A helical minibinder against YbaB

The starting design was an 85-residue minibinder that laid two helices against a largely helical target, the conserved DNA-binding protein YbaB from Allokutzneria. Every structure and outcome described here came from a model's prediction, and none from an experiment.

The target sequence, possibly one domain of the protein, was: MGSHQERVEQMLRSFEERVQQISKARDKLRELRGSARSGDGAITVTVSPAGAVLDLRLSPDAMKRSHTALQQDILKTIRLATANAAQQMDTELEPILGEHLAEAKQAMNGTAE

The starting binder was: SDAFITKLITPVYITLAKQYVRLVRADEAEAIAEAEESGSGSEEVIESIKSPAKKVILKIAKKVKKKLEDMGVDPKPAIKAILSA

Backbone model:
């Protein structure tokens, strides 16, 4: 490689390029939606990245179960949609952080404590 | 919402910055050791190694400071963490 000065200046340029990648990922993350369907397809849920339910669709076949079964199937579908959103967010962030993704996620949770 | 994405992305900027500060400091330490081993470790040579490393580290911290300020996040805790990495 070059001198120490040349190497650290290249590290700075590399850092700046990766900062740009984070900014683009932020834009994509804001638009992400998680979705899921129940096993029979009668229930469809769409969630925001934060897990807020944005859409809930029930076909007439969804009503062919008890109200308690329907409640549980909706809750399960919401959990699956939330997991789908989380997985997509990890997919967007992994190329930027690689092996350090777990460290960054730990820091986010740790600052809440 | 913007609050959730901000909480998610803030530690990503900080973690990346700390990673790069550690790389710069490792290169600095190696360069100093090489200069001292070869008998070229004058004060002037050592400073010529430390000065670029310090300048780059401050630029890394400043870049994150700007990004956090743009998101409405107080950058002071992050800057302290980055500079002490």
């Amino acid at each position: 490689m070059g001198s120490h000065q040349e190497r650290v200046e290249q590290m700075l340029r590399s850092f700046e390029e990766r900062v740009q990648q984070i900014s683009k990922a932020r834009d994509k993350l804001r638009e992400l939606r998680g979705s899921a369907r129940s096993g029979d397809g009668a229930i469809t849920v769409t969630v925001s990245p934060a897990g807020a339910v944005l859409d809930l669709r029930l076909s007439p076949d969804a009503m062919k179960r008890s109200h308690t079964a329907l409640q549980q199937d909706i809750l399960k579908t919401i959990r699956l949609a939330t997991a789908n959103a989380a997985q997509q967010m990890d997919t967007e962030l992994e190329p930027i952080l690689g092996e350090h993704l777990a460290e960054a996620k730990q820091a986010m949770n740790g600052t809440a404590e | 919402s913007d609050a959730f994405i901000t909480k998610l992305i803030t530690p990503v900027y900080i973690t990346l910055a700390k990673q790069y500060v550690r790389l710069v400091r490792a290169d600095e330490a190696e360069a100093i050791a090489e200069a001292e081993e070869s008998g070229s470790g004058s004060e002037e040579v050592i400073e010529s190694i430390k000065s670029p490393a310090k300048k780059v580290i401050l630029k890394i911290a400043k870049k994150v400071k700007k990004k956090l300020e743009d998101m409405g996040v107080d950058p002071k805790p992050a800057i302290k963490a980055i500079l002490s990495a």

The binder's first helix supplied most of the interface. At one end, its F4, L8 and V12 covered a hydrophobic patch that included target M89, L93, L97 and M108. Further along, binder L16, A17 and Y20 gathered around target F15, and binder D27 paired with target R7. The second helix ran alongside, from target H4 to R26. This design was the first reference, meaning the best design so far, on which each variant was built and against which it was judged.

The first variant, with binder substitutions I5->V/A31->S/A53->S, was expected to enhance affinity greatly. Both serines added hydrogen bonds, S31 to target R7 and S53 to target H4, while the smaller V5 gave up most of isoleucine's contact with target R26, L29, R30 and P49. Binder F4 shifted toward target L29 and R30. Small hydroxyl groups plausibly suited the target's polar end, though no substitution was tested alone. All three were carried forward in the new reference.

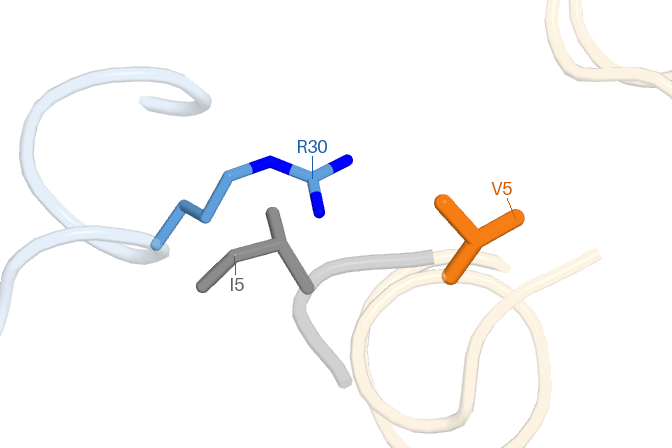
I5->V near target R30, with the old binder laid onto the new pose, the old side chain gray, the new one orange and target residues blue. Each close-up shows one of several predicted models, with close polar atoms joined by dashes; a bond that most other predictions lack is treated as absent in the text.

L8->S/Y20->I/R22->F was computed to be strongly unfavorable. Binder L8 had nestled among target P49, A50, M89 and M108, and serine only grazed the methionines. Binder I20 lacked tyrosine's hydrogen bond to target S14, and F22 lost the salt bridge to target E103. Both hydrophobic burial and polar pairing probably suffered.

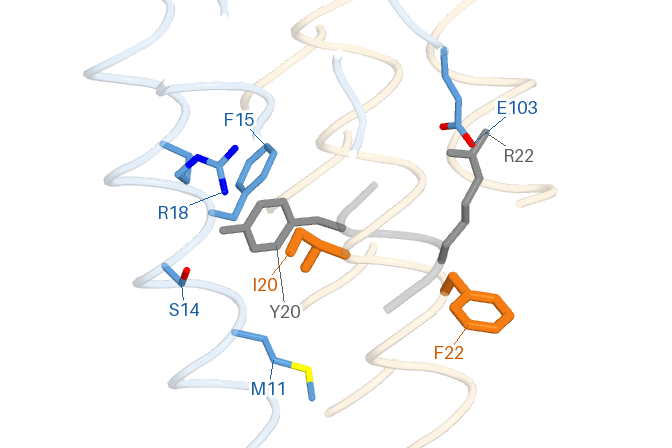
Y20->I and R22->F with target M11, S14, F15, R18 and E103.

For D2->E/V24->M/S53->Q, the prediction was a large reduction in affinity. Binder M24 added contact with target M11, but E2 lost the salt bridge to target R30 and Q53 lost the hydrogen bond to target H4. Glutamine can form hydrogen bonds too, so its extra length may have been the difficulty at position 53.

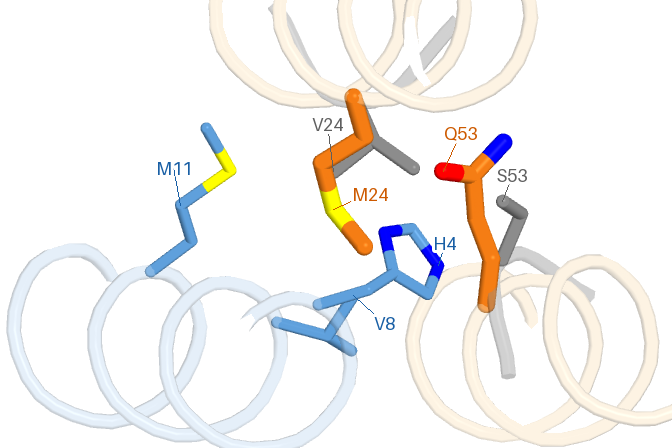
V24->M and S53->Q with target H4, V8 and M11.

A17->L/D27->T/P52->E was expected to reduce affinity. Leucine failed to keep alanine's contact with target F15. Threonine stayed against target R7 and M11, without aspartate's salt bridge to R7 or its hydrogen bond to target H4. Binder E52 also brought a negative charge close to target E9, a likely source of repulsion.

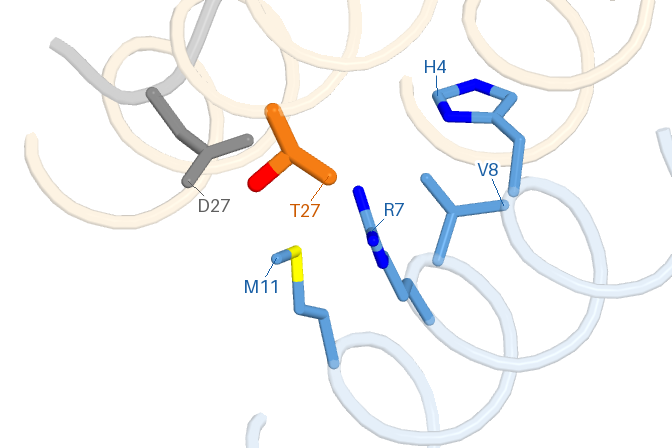
D27->T with target H4, R7, V8 and M11.

V12->F/Y20->M/K59->M left predicted affinity about the same. Binder F12 kept valine's neighbors and also reached target I96, while M59 rested on target L12 as lysine had. Binder M20 retained target M11 and F15 but lost the hydrogen bond to S14. Either each change was tolerated or gains offset losses, and the reference stayed.

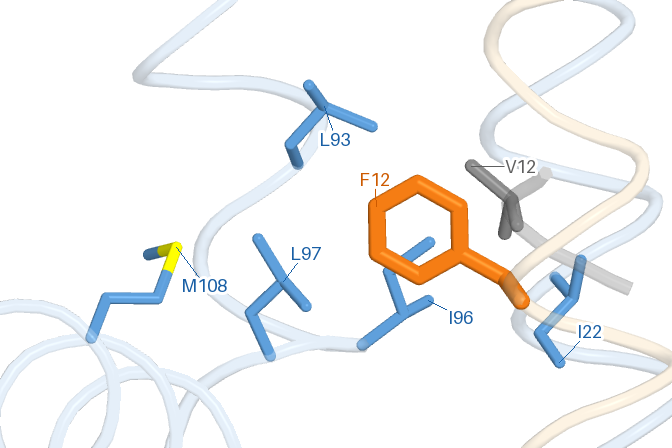
V12->F with target I22, L93, I96, L97 and M108.

Next came F4->H/Y13->E/K59->L, computed to be highly unfavorable. Histidine left phenylalanine's place against target R26, L29 and R30 for A50 and M108. Binder E13 kept target I22 but lost tyrosine's contact with V19 and its hydrogen bond to S23. Binder L59 still met target L12, so exchanging the large rings for more polar groups seemed the likelier cost.

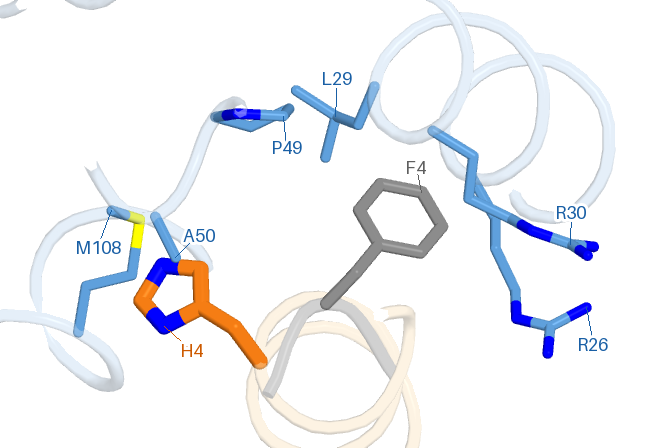
F4->H with target R26, L29, R30, P49, A50 and M108.

A reduction in affinity was also expected for F4->Y/I49->N/I60->L. Tyrosine lay against target P49, A50 and M89 instead of R26, L29 and R30, and binder L60 added target L12. Binder I49 had held target H4 through packing and a backbone hydrogen bond. Asparagine kept neither, which may have loosened that end of the interface.

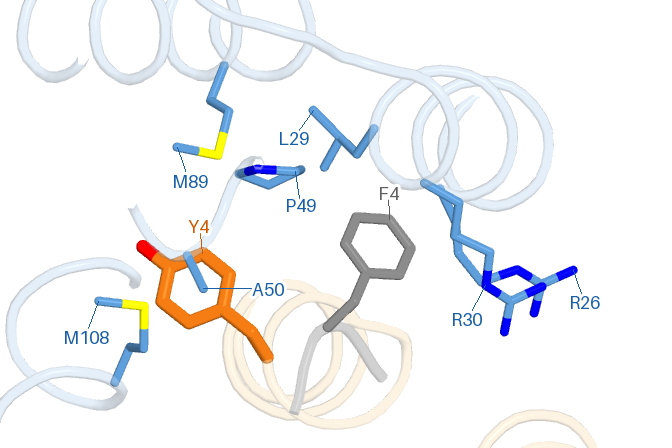
F4->Y with target R26, L29, R30, P49, A50, M89 and M108.

A17->W/I60->V/M71->E was predicted to reduce affinity sharply. Despite its size, tryptophan hardly reached target F15, which alanine had contacted and binder V60 still did. Binder E71 gained salt bridges to target R26 and R30 without rescuing the variant. Together with the earlier leucine, this suggested little room at position 17.

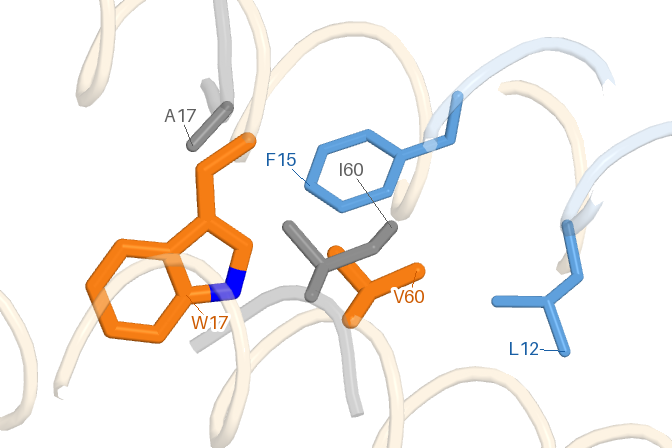
A17->W and I60->V with target L12 and F15.

F4->T/A17->M/K18->H was computed to be unfavorable. Threonine only brushed target A50, replacing little of phenylalanine's packing, and binder H18 lost a marginal contact with target E103. Methionine at position 17 engaged target F15 less than alanine had, again consistent with a site suited to a small residue.

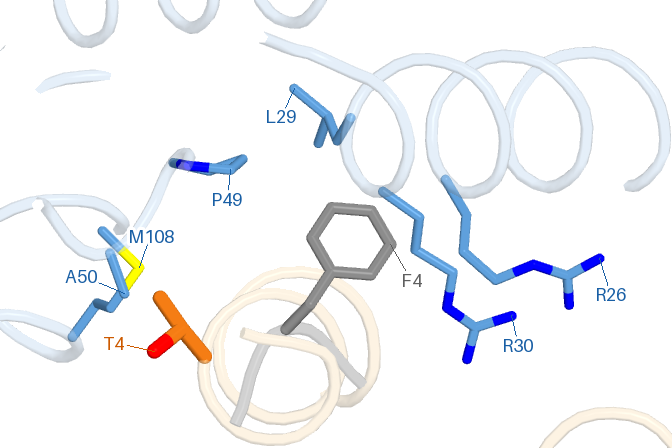
F4->T with target R26, L29, R30, P49, A50 and M108.

With L8->Y/L16->G/Q19->M, affinity was expected to be greatly reduced. The binder could not be placed reliably, so its new contacts were unknown. In the reference, L8 had occupied the hydrophobic patch, L16 had touched target F15, R18, V19 and L97, and Q19 had hydrogen-bonded to target H100. Glycine may have destabilized the helix, or tyrosine may have crowded the patch.

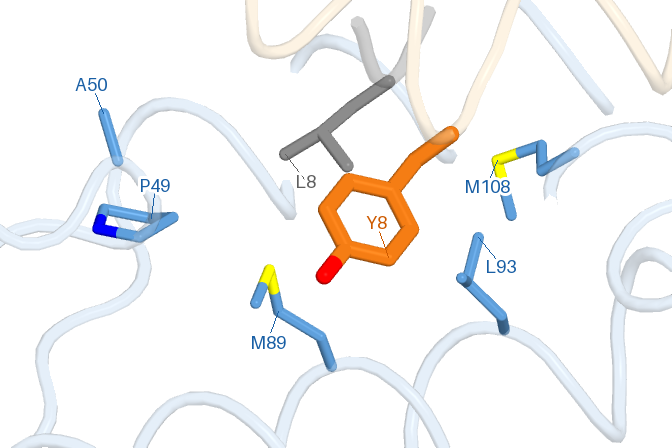
L8->Y with target P49, A50, M89, L93 and M108.

The computed effect of F4->E/K63->Y/V64->L was unfavorable. Glutamate touched only target A50 and formed no salt bridge with the arginines that phenylalanine had lain against. Binder Y63 added target E16, while L64 lost valine's faint contact with target F15. A charge in place of the ring at position 4 was plausibly a poor match for the nonpolar surface nearby.

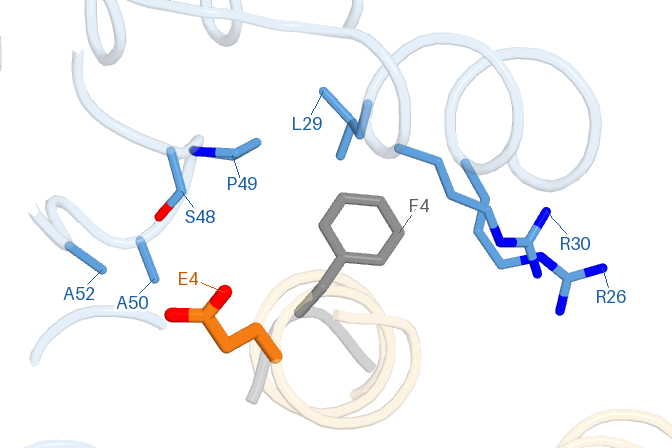
F4->E with target R26, L29, R30, P49 and A50.

D2->E/V24->I/K67->Y was expected to reduce affinity by a wide margin. Binder Y67 lost lysine's hydrogen bond to target S23, yet E2 paired with target R26 as well as R30, and I24 reached target M11 as well as V8. These contacts did not explain so large a loss.

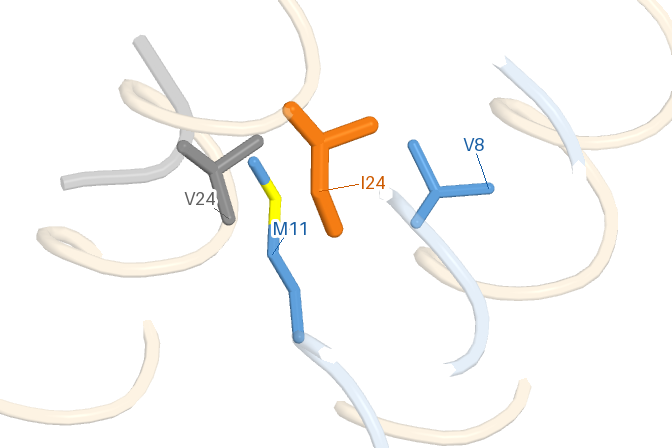
V24->I with target V8 and M11.

F4->Y/K7->F/M71->W was likewise computed to be very unfavorable. Binder F7 settled against target M108, which lysine had only skimmed, and W71 kept methionine's contact with target R26. Binder Y4 moved onto target P49, A50 and M89, all of which binder L8 lost. The added aromatic bulk may have disturbed the fit, though the contacts singled out no cause.

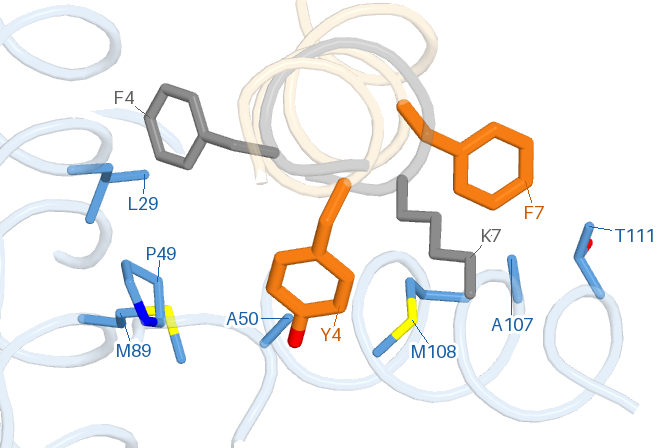
F4->Y and K7->F with target P49, A50, M89, A107, M108 and T111.

P11->I/D27->I/K67->Q was expected to enhance affinity. Binder I11 added target A104 to proline's contacts with A107 and M108, and removing a proline may also have steadied the helix. Binder I27 traded aspartate's polar bonds for nonpolar contact with target R7, V8 and M11. Binder Q67 kept target V19 but lost the hydrogen bond to S23, so that bond appeared dispensable. Binder F4 moved from target L29 and R30 toward A50, M89 and M108, suggesting that similar shifts had not by themselves caused the earlier losses. This variant became the reference, with all three substitutions kept.

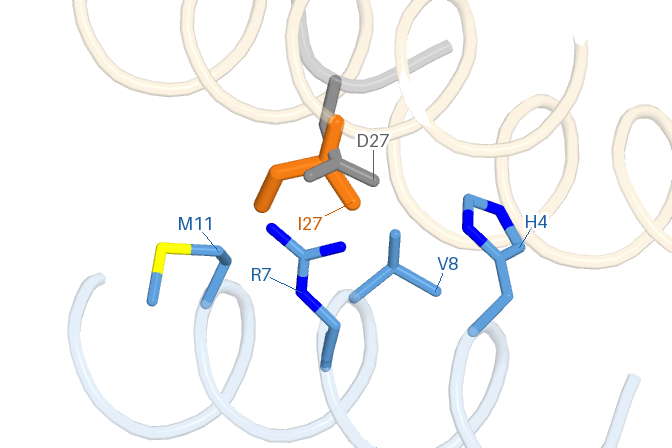
D27->I with target H4, R7, V8 and M11.

Against that reference, V12->L/K18->R/Y20->L was computed to be unfavorable. Binder L12 exchanged target I22 for A104, and position 18 stayed out of steady contact. Binder L20 lost target R18 and the hydrogen bond to S14. Methionine had shed that bond in a neutral variant, so side-chain shape may have mattered more than the hydroxyl.

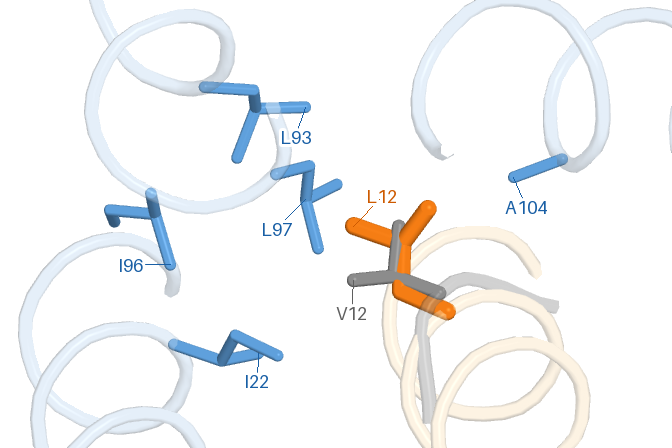
V12->L with target I22, L93, I96, L97 and A104.

V5->I/K7->R/L16->A made no appreciable difference to expected affinity and was not retained. Binder I5 touched the same residues as valine, and R7, like lysine, hydrogen-bonded to target T111, also reaching the backbone of A107 and M108. Alanine surrendered most of leucine's contact with target F15, R18 and L97, perhaps offset by a new hydrogen bond from binder Y20 to target R18.

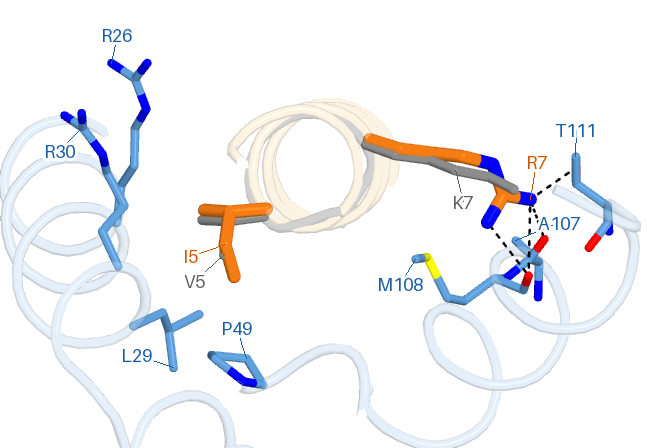
V5->I and K7->R with target L29, R30, P49, A107, M108 and T111.

K7->R/S31->A/S48->T was computed to be essentially neutral, leaving the reference in place. Arginine again took over lysine's role at target M108 and T111, and position 48 remained at the fringe of target M1. Binder A31 still touched target H4 without serine's hydrogen bond, suggesting that this bond contributed little.

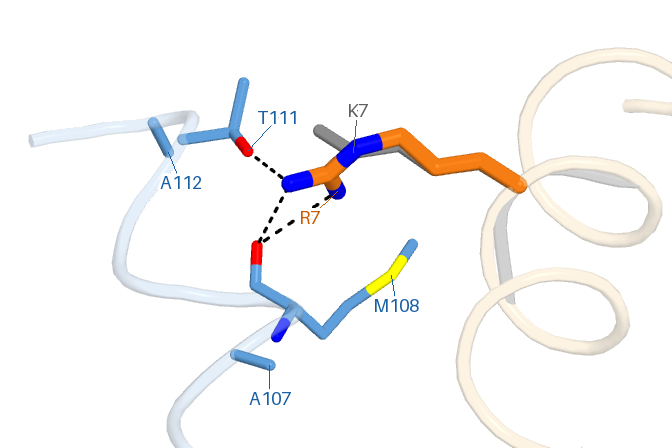
K7->R with target A107, M108, T111 and A112.

The best design overall therefore combined I5->V/A31->S/A53->S with P11->I/D27->I/K67->Q. Its interface was modelled with confidence, and its affinity was expected to be greatly enhanced over the start.

Its sequence was: SDAFVTKLITIVYITLAKQYVRLVRAIEAESIAEAEESGSGSEEVIESIKSPSKKVILKIAKKVKKQLEDMGVDPKPAIKAILSA

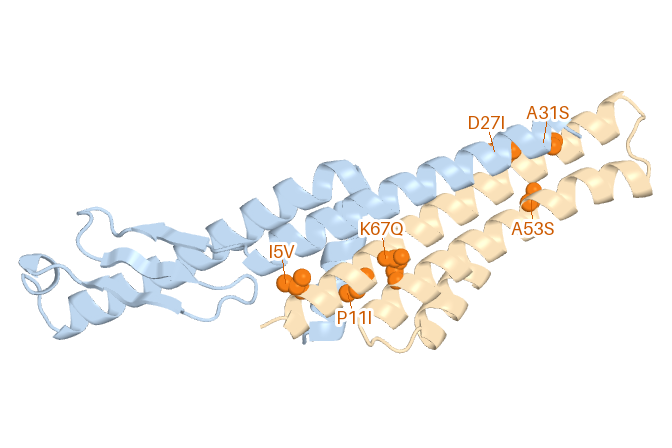
The whole final complex, with the target pale blue, the binder pale orange and side chains that differ from the start as orange spheres.

Taken together, the predictions favored a long hydrophobic face on the binder's first helix, although grouped substitutions left each preference an inference. Phenylalanine at position 4, leucine at 8, isoleucine at 11 and valine at 12 covered the patch around target M89, L93 and M108. Tyrosines at 13 and 20, a small alanine at 17 and isoleucine at 27 followed the target helix from I22 past F15 to V8. At the ends, the favored design used aspartate at 2 for target R30, and isoleucine at 49 with a short serine at 53 for target H4. Binder positions 5 and 31 appeared to accept conservative changes, and position 7 either lysine or arginine.

The predictions disfavored variants that put more polar residues at binder positions 4, 8, 13 or 49, bulk at 17, glycine at 16, longer side chains at 2 or 53, or a negative charge at 52 beside target E9. They generally favored side chains that matched the size and polarity of their site, and extra contacts alone were no guarantee of higher predicted affinity.